# Nanobody variants against a Micrococcaceae DUF3846 protein

The target was a DUF3846 domain-containing protein from Micrococcaceae, possibly just one domain of it.

Target sequence: MDTTKYTALIIPDDDAEAVRVERLEYNPEVLEGLVCGVLEDVIRGDWCVYLNAEGHYANHPVNARAARLMQECGVDDVVVPRGTAVFLGRGRNWGSAADVPEHLIRRAEQLFGGSGMAA

Starting nanobody: QVQLVESGGGLVQAGGSLRLSCAASGSDDRFIFWGWYRQAPGKQRELVAAILVSGITNYADSVKGRFTISRGNAKNTVYLQMNSLSVEDTAVYYCAAATTWYIGFGSNEEDFDYWGQGTQVTVSS

Structure prediction before any mutation:
Amino acid sequence: MDTTKYTALIIPDDDAEAVRVERLEYNPEVLEGLVCGVLEDVIRGDWCVYLNAEGHYANHPVNARAARLMQECGVDDVVVPRGTAVFLGRGRNWGSAADVPEHLIRRAEQLFGGSGMAA
Amino acid sequence: QVQLVESGGGLVQAGGSLRLSCAASGSDDRFIFWGWYRQAPGKQRELVAAILVSGITNYADSVKGRFTISRGNAKNTVYLQMNSLSVEDTAVYYCAAATTWYIGFGSNEEDFDYWGQGTQVTVSS
């Protein structure tokens, strides 16, 4: 039987690392490994962003690419993401996940993908 | 172990159509990025079309408007619909798949983890 995985959009805080899409298990250990710390989630309708809850106190760099995407796809620009950002969709049940919405992937490609020729 | 198997190749007259299929065997839906490549005799292998799990596609300029890549969502299957075929489309066609996609929508063979054995497409004049 297949393990349940979801399509995530991952934006590293280091601009030298490419934005990527991959399948991952929705569990705290996997997510904490990606954000390098205790999880915090920022909810935006049918999707959310997982971040390091202590990013501000740990002086993690502002994730400009994640901030840009959240601003263009979100309704509220109050949160400044720091460190690696993991984007997932929200499941129908409390605490569940879904695949990241397609429009986030398309916007990320529009914002960050055109520079593939420059790399 | 994951294996990709192409089918649907064969001999077709110019102006005709073929539909290639690629099925993945092995565990589940790990793939998020698929491509079709082709290699004509004496030439380097080239990207024909690619598709991301989201549905975003990319095509070689030489096939735009004639070829369509699509996913069979239920069965780890991808297709390549090839219309208005010409002799220049004669090649071995390979299916490829990857578990990670990086922004910039890969045209590099190195971005693919798995490859099929290939299926011959021959277009006669």

The site comprised a target strand from Arg20 to Arg23, the preceding loop residues Ala18 and Val19, and a helical face from Glu102 to Phe112, with Met117 beyond it. Numbering is sequential along each chain and follows no antibody scheme. All structures were modeled, so every effect on binding is a prediction rather than a measurement. Each variant was built on the best design so far, the incumbent, and compared with it.

## Asp29 to Tyr and Gly104 to Asn

In the binder's CDR1, Asp29 formed a salt bridge with target Arg23, while Gly104 in CDR3 grazed target Glu109 and Gly113. The calculation disfavored this pair of swaps. The variant could not be placed reliably, so the loss of the charge pair was only a possible cause.

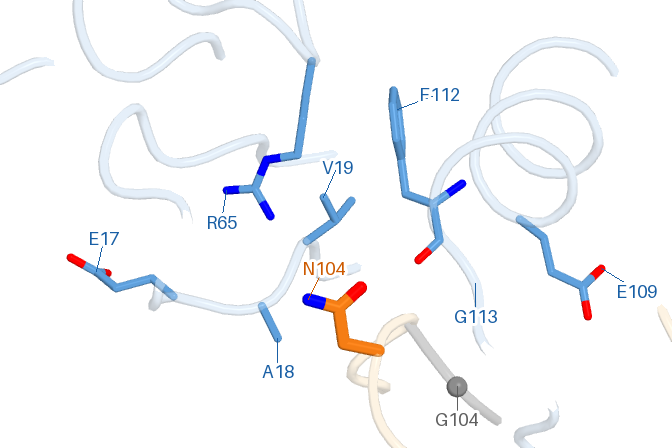
Gly104 to Asn near target Val19, Glu109 and Gly113, with the old residue gray, the new one orange and the target blue. These views use one predicted model apiece and draw its polar contacts as dashes; some don't hold up in repeat predictions, and the text doesn't count them.

## Asp28 to Ser and Trp101 to Leu

Asp28 in CDR1 sat near the like charge of target Asp2. Trp101 in CDR3 lay against target Val21 and Glu109, its backbone hydrogen-bonded to that of Val21. The variant came out about level and was set aside. Ser28 made no lasting contact, and Leu101 kept only the Val21 interactions. Relief of repulsion may have offset the reduced packing.

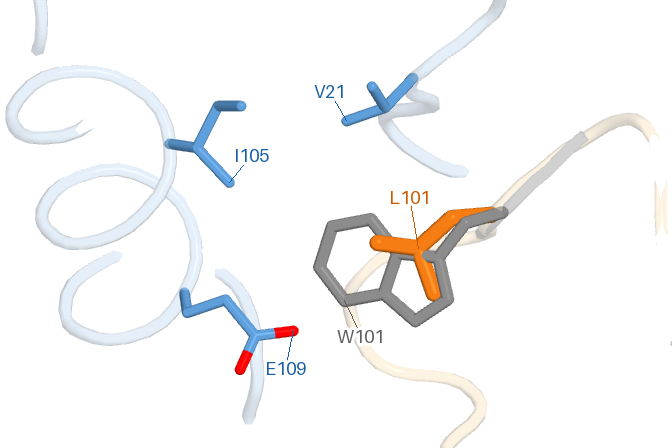
Trp101 to Leu, with target Val21, Ile105 and Glu109.

## Trp101 to Tyr

The same tryptophan, resting against target Val21 and Glu109, was next swapped alone. Tyrosine was favored by the calculation and entered the incumbent. It preserved the Val21 interactions and hydrogen-bonded to Glu109, suggesting that a ring with a polar tip suited this partly charged spot. The pose also shifted, adding a hydrogen bond from binder Thr100 to target Glu22 and breaking binder Asp29's salt bridge, so the gain may not have been purely local.

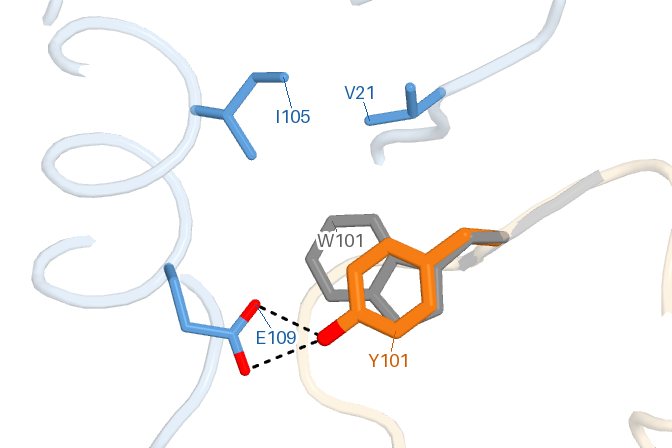
Trp101 to Tyr beside target Val21, Ile105 and Glu109.

## Ile32 to Arg and Ile56 to Leu

Ile32 in CDR1 leaned on target Arg23, and Ile56 in CDR2 met target Glu102, Ile105 and Arg106. These swaps were strongly disfavored, and no dependable binding geometry emerged. An arginine beside Arg23 could have been repelled, though its effect was not separated from the leucine's.

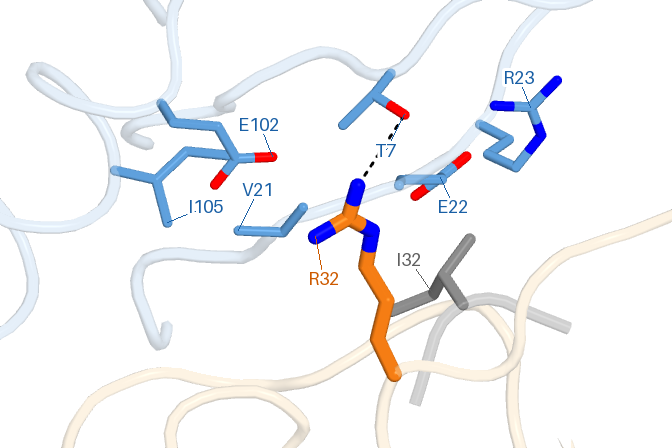
Ile32 to Arg, with target Val21, Glu22 and Arg23.

## Ile103 to Pro

Ile103 in CDR3 made a backbone hydrogen bond with target Val19 and nestled among Val19, Ala108, Glu109 and Phe112. The calculation disfavored proline here. The hydrogen bond disappeared, along with the Ala108 and Phe112 contacts. Proline has no amide hydrogen to donate and a shorter reach, which probably explained both losses.

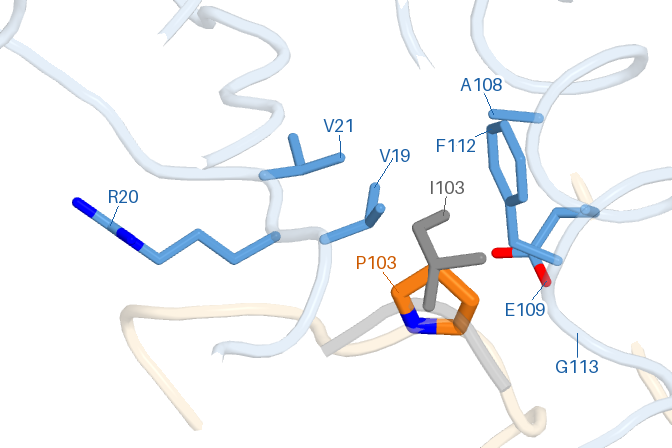
Ile103 to Pro among target Val19, Ala108, Glu109 and Phe112.

## Ile56 to Pro and Tyr102 to Asp

Binder Ile56 rested on the target helix, while Tyr102 in CDR3 covered target Ala18 and Arg20. Neither favored nor disfavored, the pair was not kept. Pro56 touched target Met117 instead, and Asp102 retained only Ala18. A new backbone hydrogen bond between binder Thr57 and target Ala118, plus binder Asp29's restored salt bridge, may have compensated.

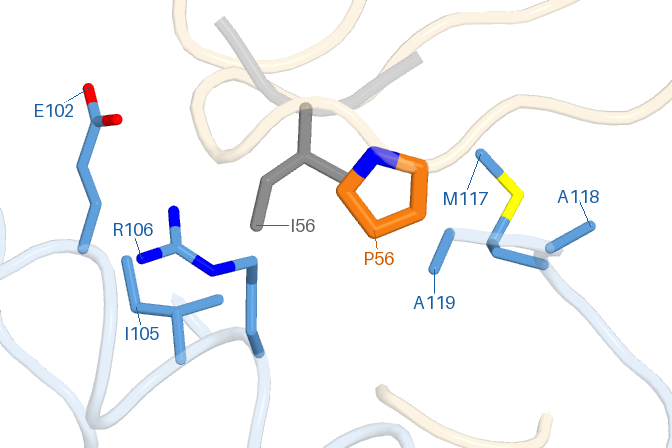
Ile56 to Pro, with target Glu102, Ile105, Arg106 and Met117.

## Tyr101 to His and Gly104 to His

Binder Tyr101 engaged target Val21 and Glu109, whereas Gly104 only skimmed the target. The calculation had no clear preference, and the incumbent stayed. His101 kept both hydrogen bonds but lost the packing against Val21, and His104 made only glancing contacts. Histidine apparently could fill tyrosine's polar role.

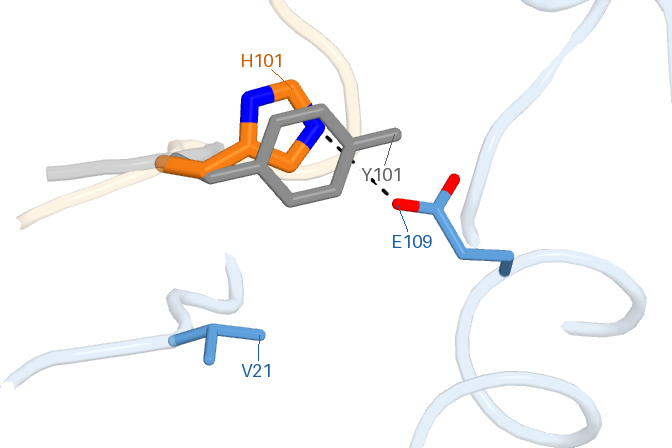
Tyr101 to His beside target Val21 and Glu109.

## Gly104 to Glu and Ser107 to Ile

In CDR3, Gly104 brushed target Glu109 and Gly113, and Ser107 had no consistent partner. The calculation favored the two swaps, and both were carried forward. Glu104 contacted target Ala18, Val19 and Phe112, hydrogen-bonded to the Val19 backbone and formed a salt bridge with target Arg65. Ile107 found a hydrophobic partner in target Met117. Either addition could have supplied the gain.

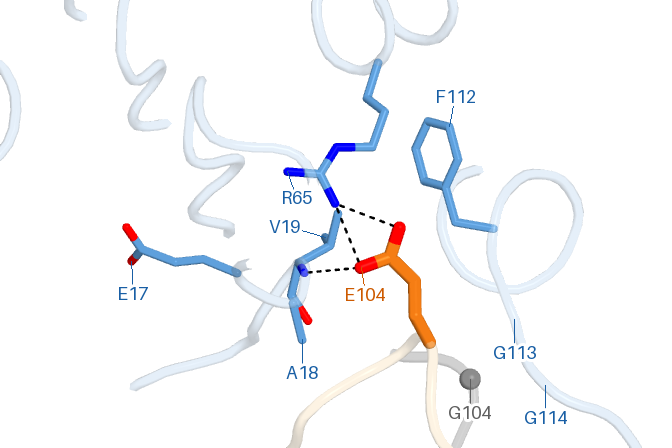
Gly104 to Glu, with target Ala18, Val19, Arg65 and Phe112.

## Tyr59 to Ile and Ile103 to Trp

Tyr59 in CDR2 lightly touched target Met117, and binder Ile103 sat between the target's strand and helix. The result was essentially a tie, leaving the incumbent in place. Ile59 had no stable contact, while Trp103 kept the backbone bond to target Val19 and reached target Leu9 and Ile105. Binder Tyr101 and Glu104 each lost a hydrogen bond, so the larger ring may have gained packing at its neighbors' expense.

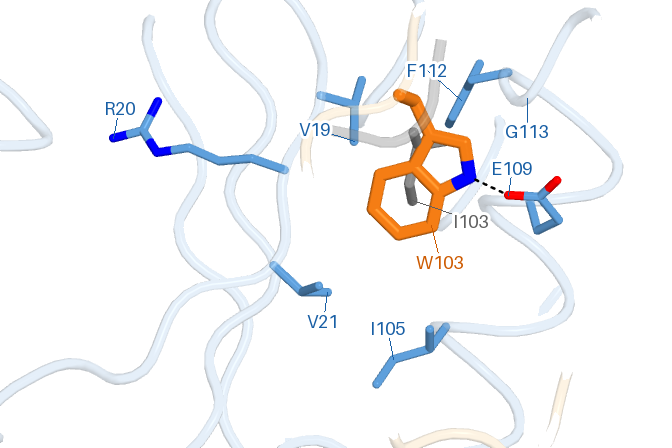
Ile103 to Trp among target Val19, Val21, Ile105 and Glu109.

## Ile32 to Trp and Ile107 to Leu

Binder Ile32 lay against target Val21 and Arg23, and binder Ile107 against target Met117. This combination was heavily disfavored by the calculation. No trustworthy pose was available to explain why, although tryptophan may have been too bulky beside the strand.

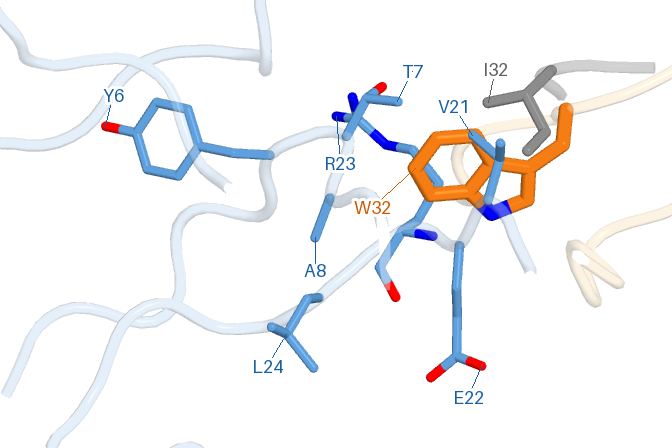
Ile32 to Trp, laid onto the earlier design's pose, with target Thr7, Val21 and Arg23.

## Asp29 to Phe

Binder Asp29 touched target Lys5 and formed a salt bridge with target Arg23. The swap was disfavored. Phe29 found no steady partner, and binder Thr99 lost its backbone hydrogen bond to Arg23. This basic patch seemed to suit a carboxylate better than an aromatic ring, consistent with the earlier tyrosine variant.

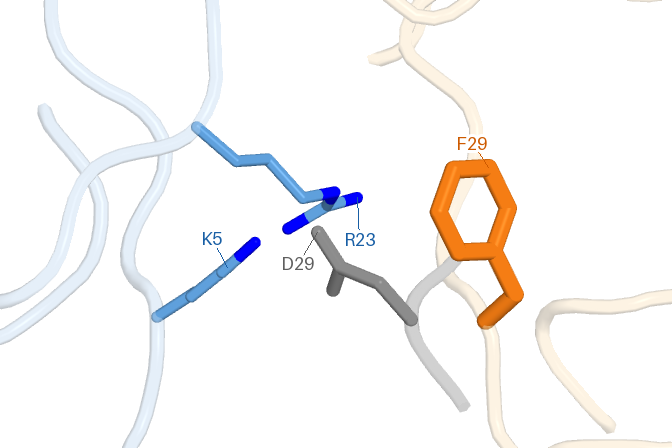
Asp29 to Phe near target Lys5 and Arg23.

## Ile32 to Leu and Tyr102 to Pro

Binder Ile32 contacted target Val21 and Arg23, while binder Tyr102 lay over target Ala18 and Arg20. By a wide margin, the calculation disfavored the variant. Leu32 kept its neighbors and added target Thr7 and Glu22, but Pro102 made only faint contact. Proline may have both removed packing and strained CDR3, although a cost from leucine could not be excluded.

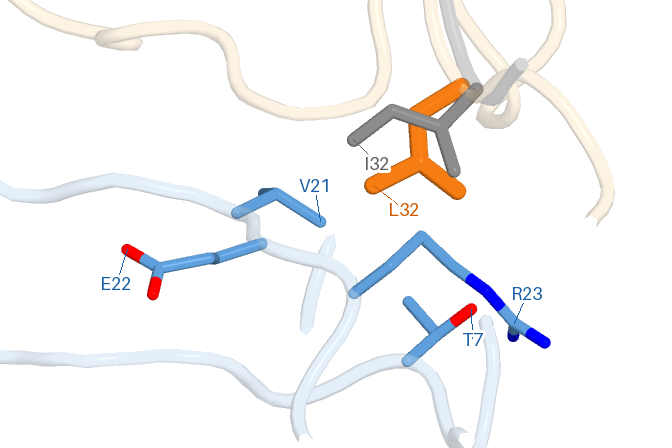
Ile32 to Leu, with target Thr7, Val21, Glu22 and Arg23.

## Ser54 to His

Ser54 in CDR2 touched Ile105 on the target helix. Histidine made little difference to the calculation and was not retained. It added contact with target Glu102 and a backbone hydrogen bond to target Arg106. Losses elsewhere, including binder Thr99's bond to target Arg23, perhaps canceled the benefit.

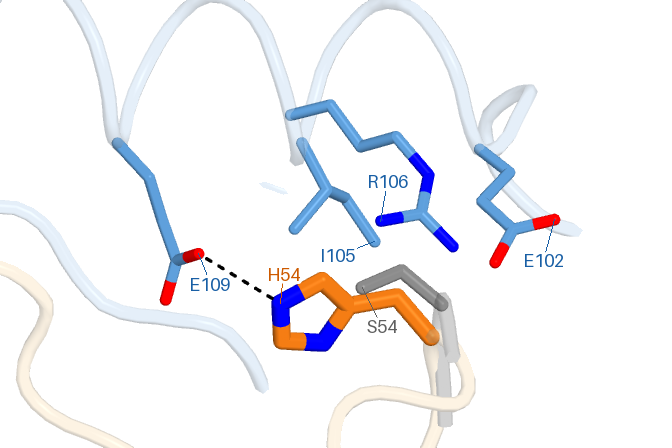
Ser54 to His beside target Glu102, Ile105 and Arg106.

## Glu104 to Gly and Phe105 to Arg

Binder Glu104 held its polar links to target Val19 and Arg65, and its CDR3 neighbor Phe105 rested on target Ala18. Favored by the calculation, this variant became the incumbent. Gly104 gave up those links, Arg105 still touched Ala18, and binder Phe33, Ala50 and Ile56 gained contact with target Met117. The local contacts did not explain the improvement, though a more positive loop might have suited this acidic target.

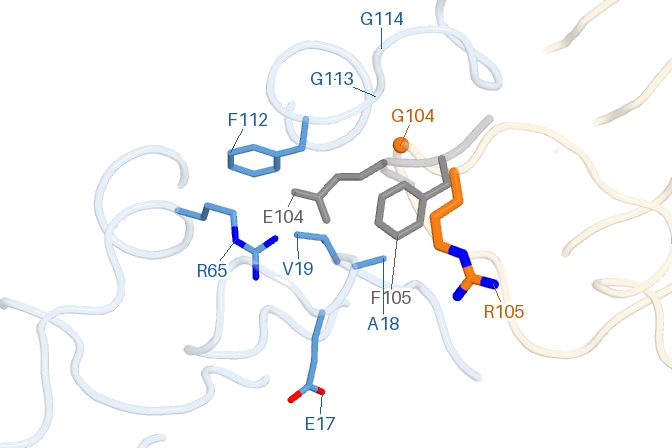
Glu104 to Gly and Phe105 to Arg, with target Glu17, Ala18, Val19 and Arg65.

## Leu52 to Thr and Ile56 to Arg

In CDR2, Leu52 touched target Met117, and Ile56 met target Arg106, Glu109 and Met117. The calculation favored the pair, and both swaps were kept. Thr52 grazed Glu109, Arg56 lay against it, and binder Ser54 gained a hydrogen bond to it, while several Met117 contacts vanished. A more polar, positive CDR2 plausibly complemented that glutamate, but neither swap was tested alone.

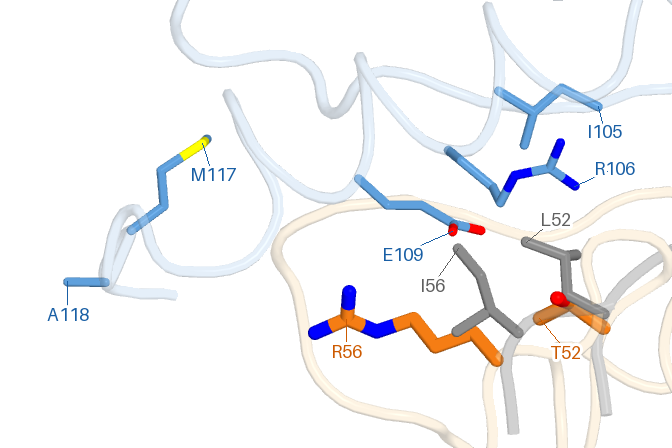
Ile56 to Arg and Leu52 to Thr, with target Arg106, Glu109 and Met117.

## What the target wants from a binder

The best design combined Leu52 to Thr, Ile56 to Arg, Trp101 to Tyr, Phe105 to Arg and Ser107 to Ile. It was strongly favored over the start, and its interface was predicted with confidence.

Final nanobody: QVQLVESGGGLVQAGGSLRLSCAASGSDDRFIFWGWYRQAPGKQRELVAAITVSGRTNYADSVKGRFTISRGNAKNTVYLQMNSLSVEDTAVYYCAAATTYYIGRGINEEDFDYWGQGTQVTVSS

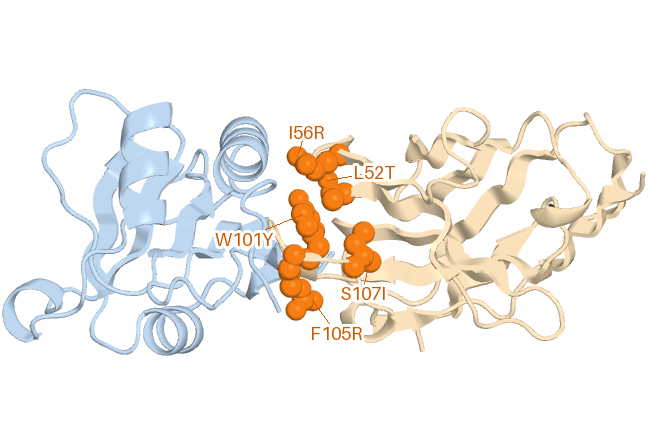
The final complex, with the target pale blue, the binder pale orange and side chains that differ from the start as orange spheres.

The predictions favored a CDR3 running along the target strand, with binder Thr99, Tyr101 and Ile103 bonded backbone to backbone with target Arg23, Val21 and Val19, respectively. Binder position 101 did best with a polar ring, and 103 with a substantial hydrophobic side chain reaching the helix. In CDR1, the preference was for aspartate at 29 beside target Arg23 and isoleucine at 32. Threonine at 52 and arginine at 56 near target Glu109 were supported only in paired swaps, as were arginine at 105 and isoleucine at 107.

The predictions argued against aromatic rings at binder position 29 and proline at 103, and probably at 102. Every variant that replaced binder Ile32 was strongly disfavored, so although each carried a second swap, that isoleucine looked safest left alone.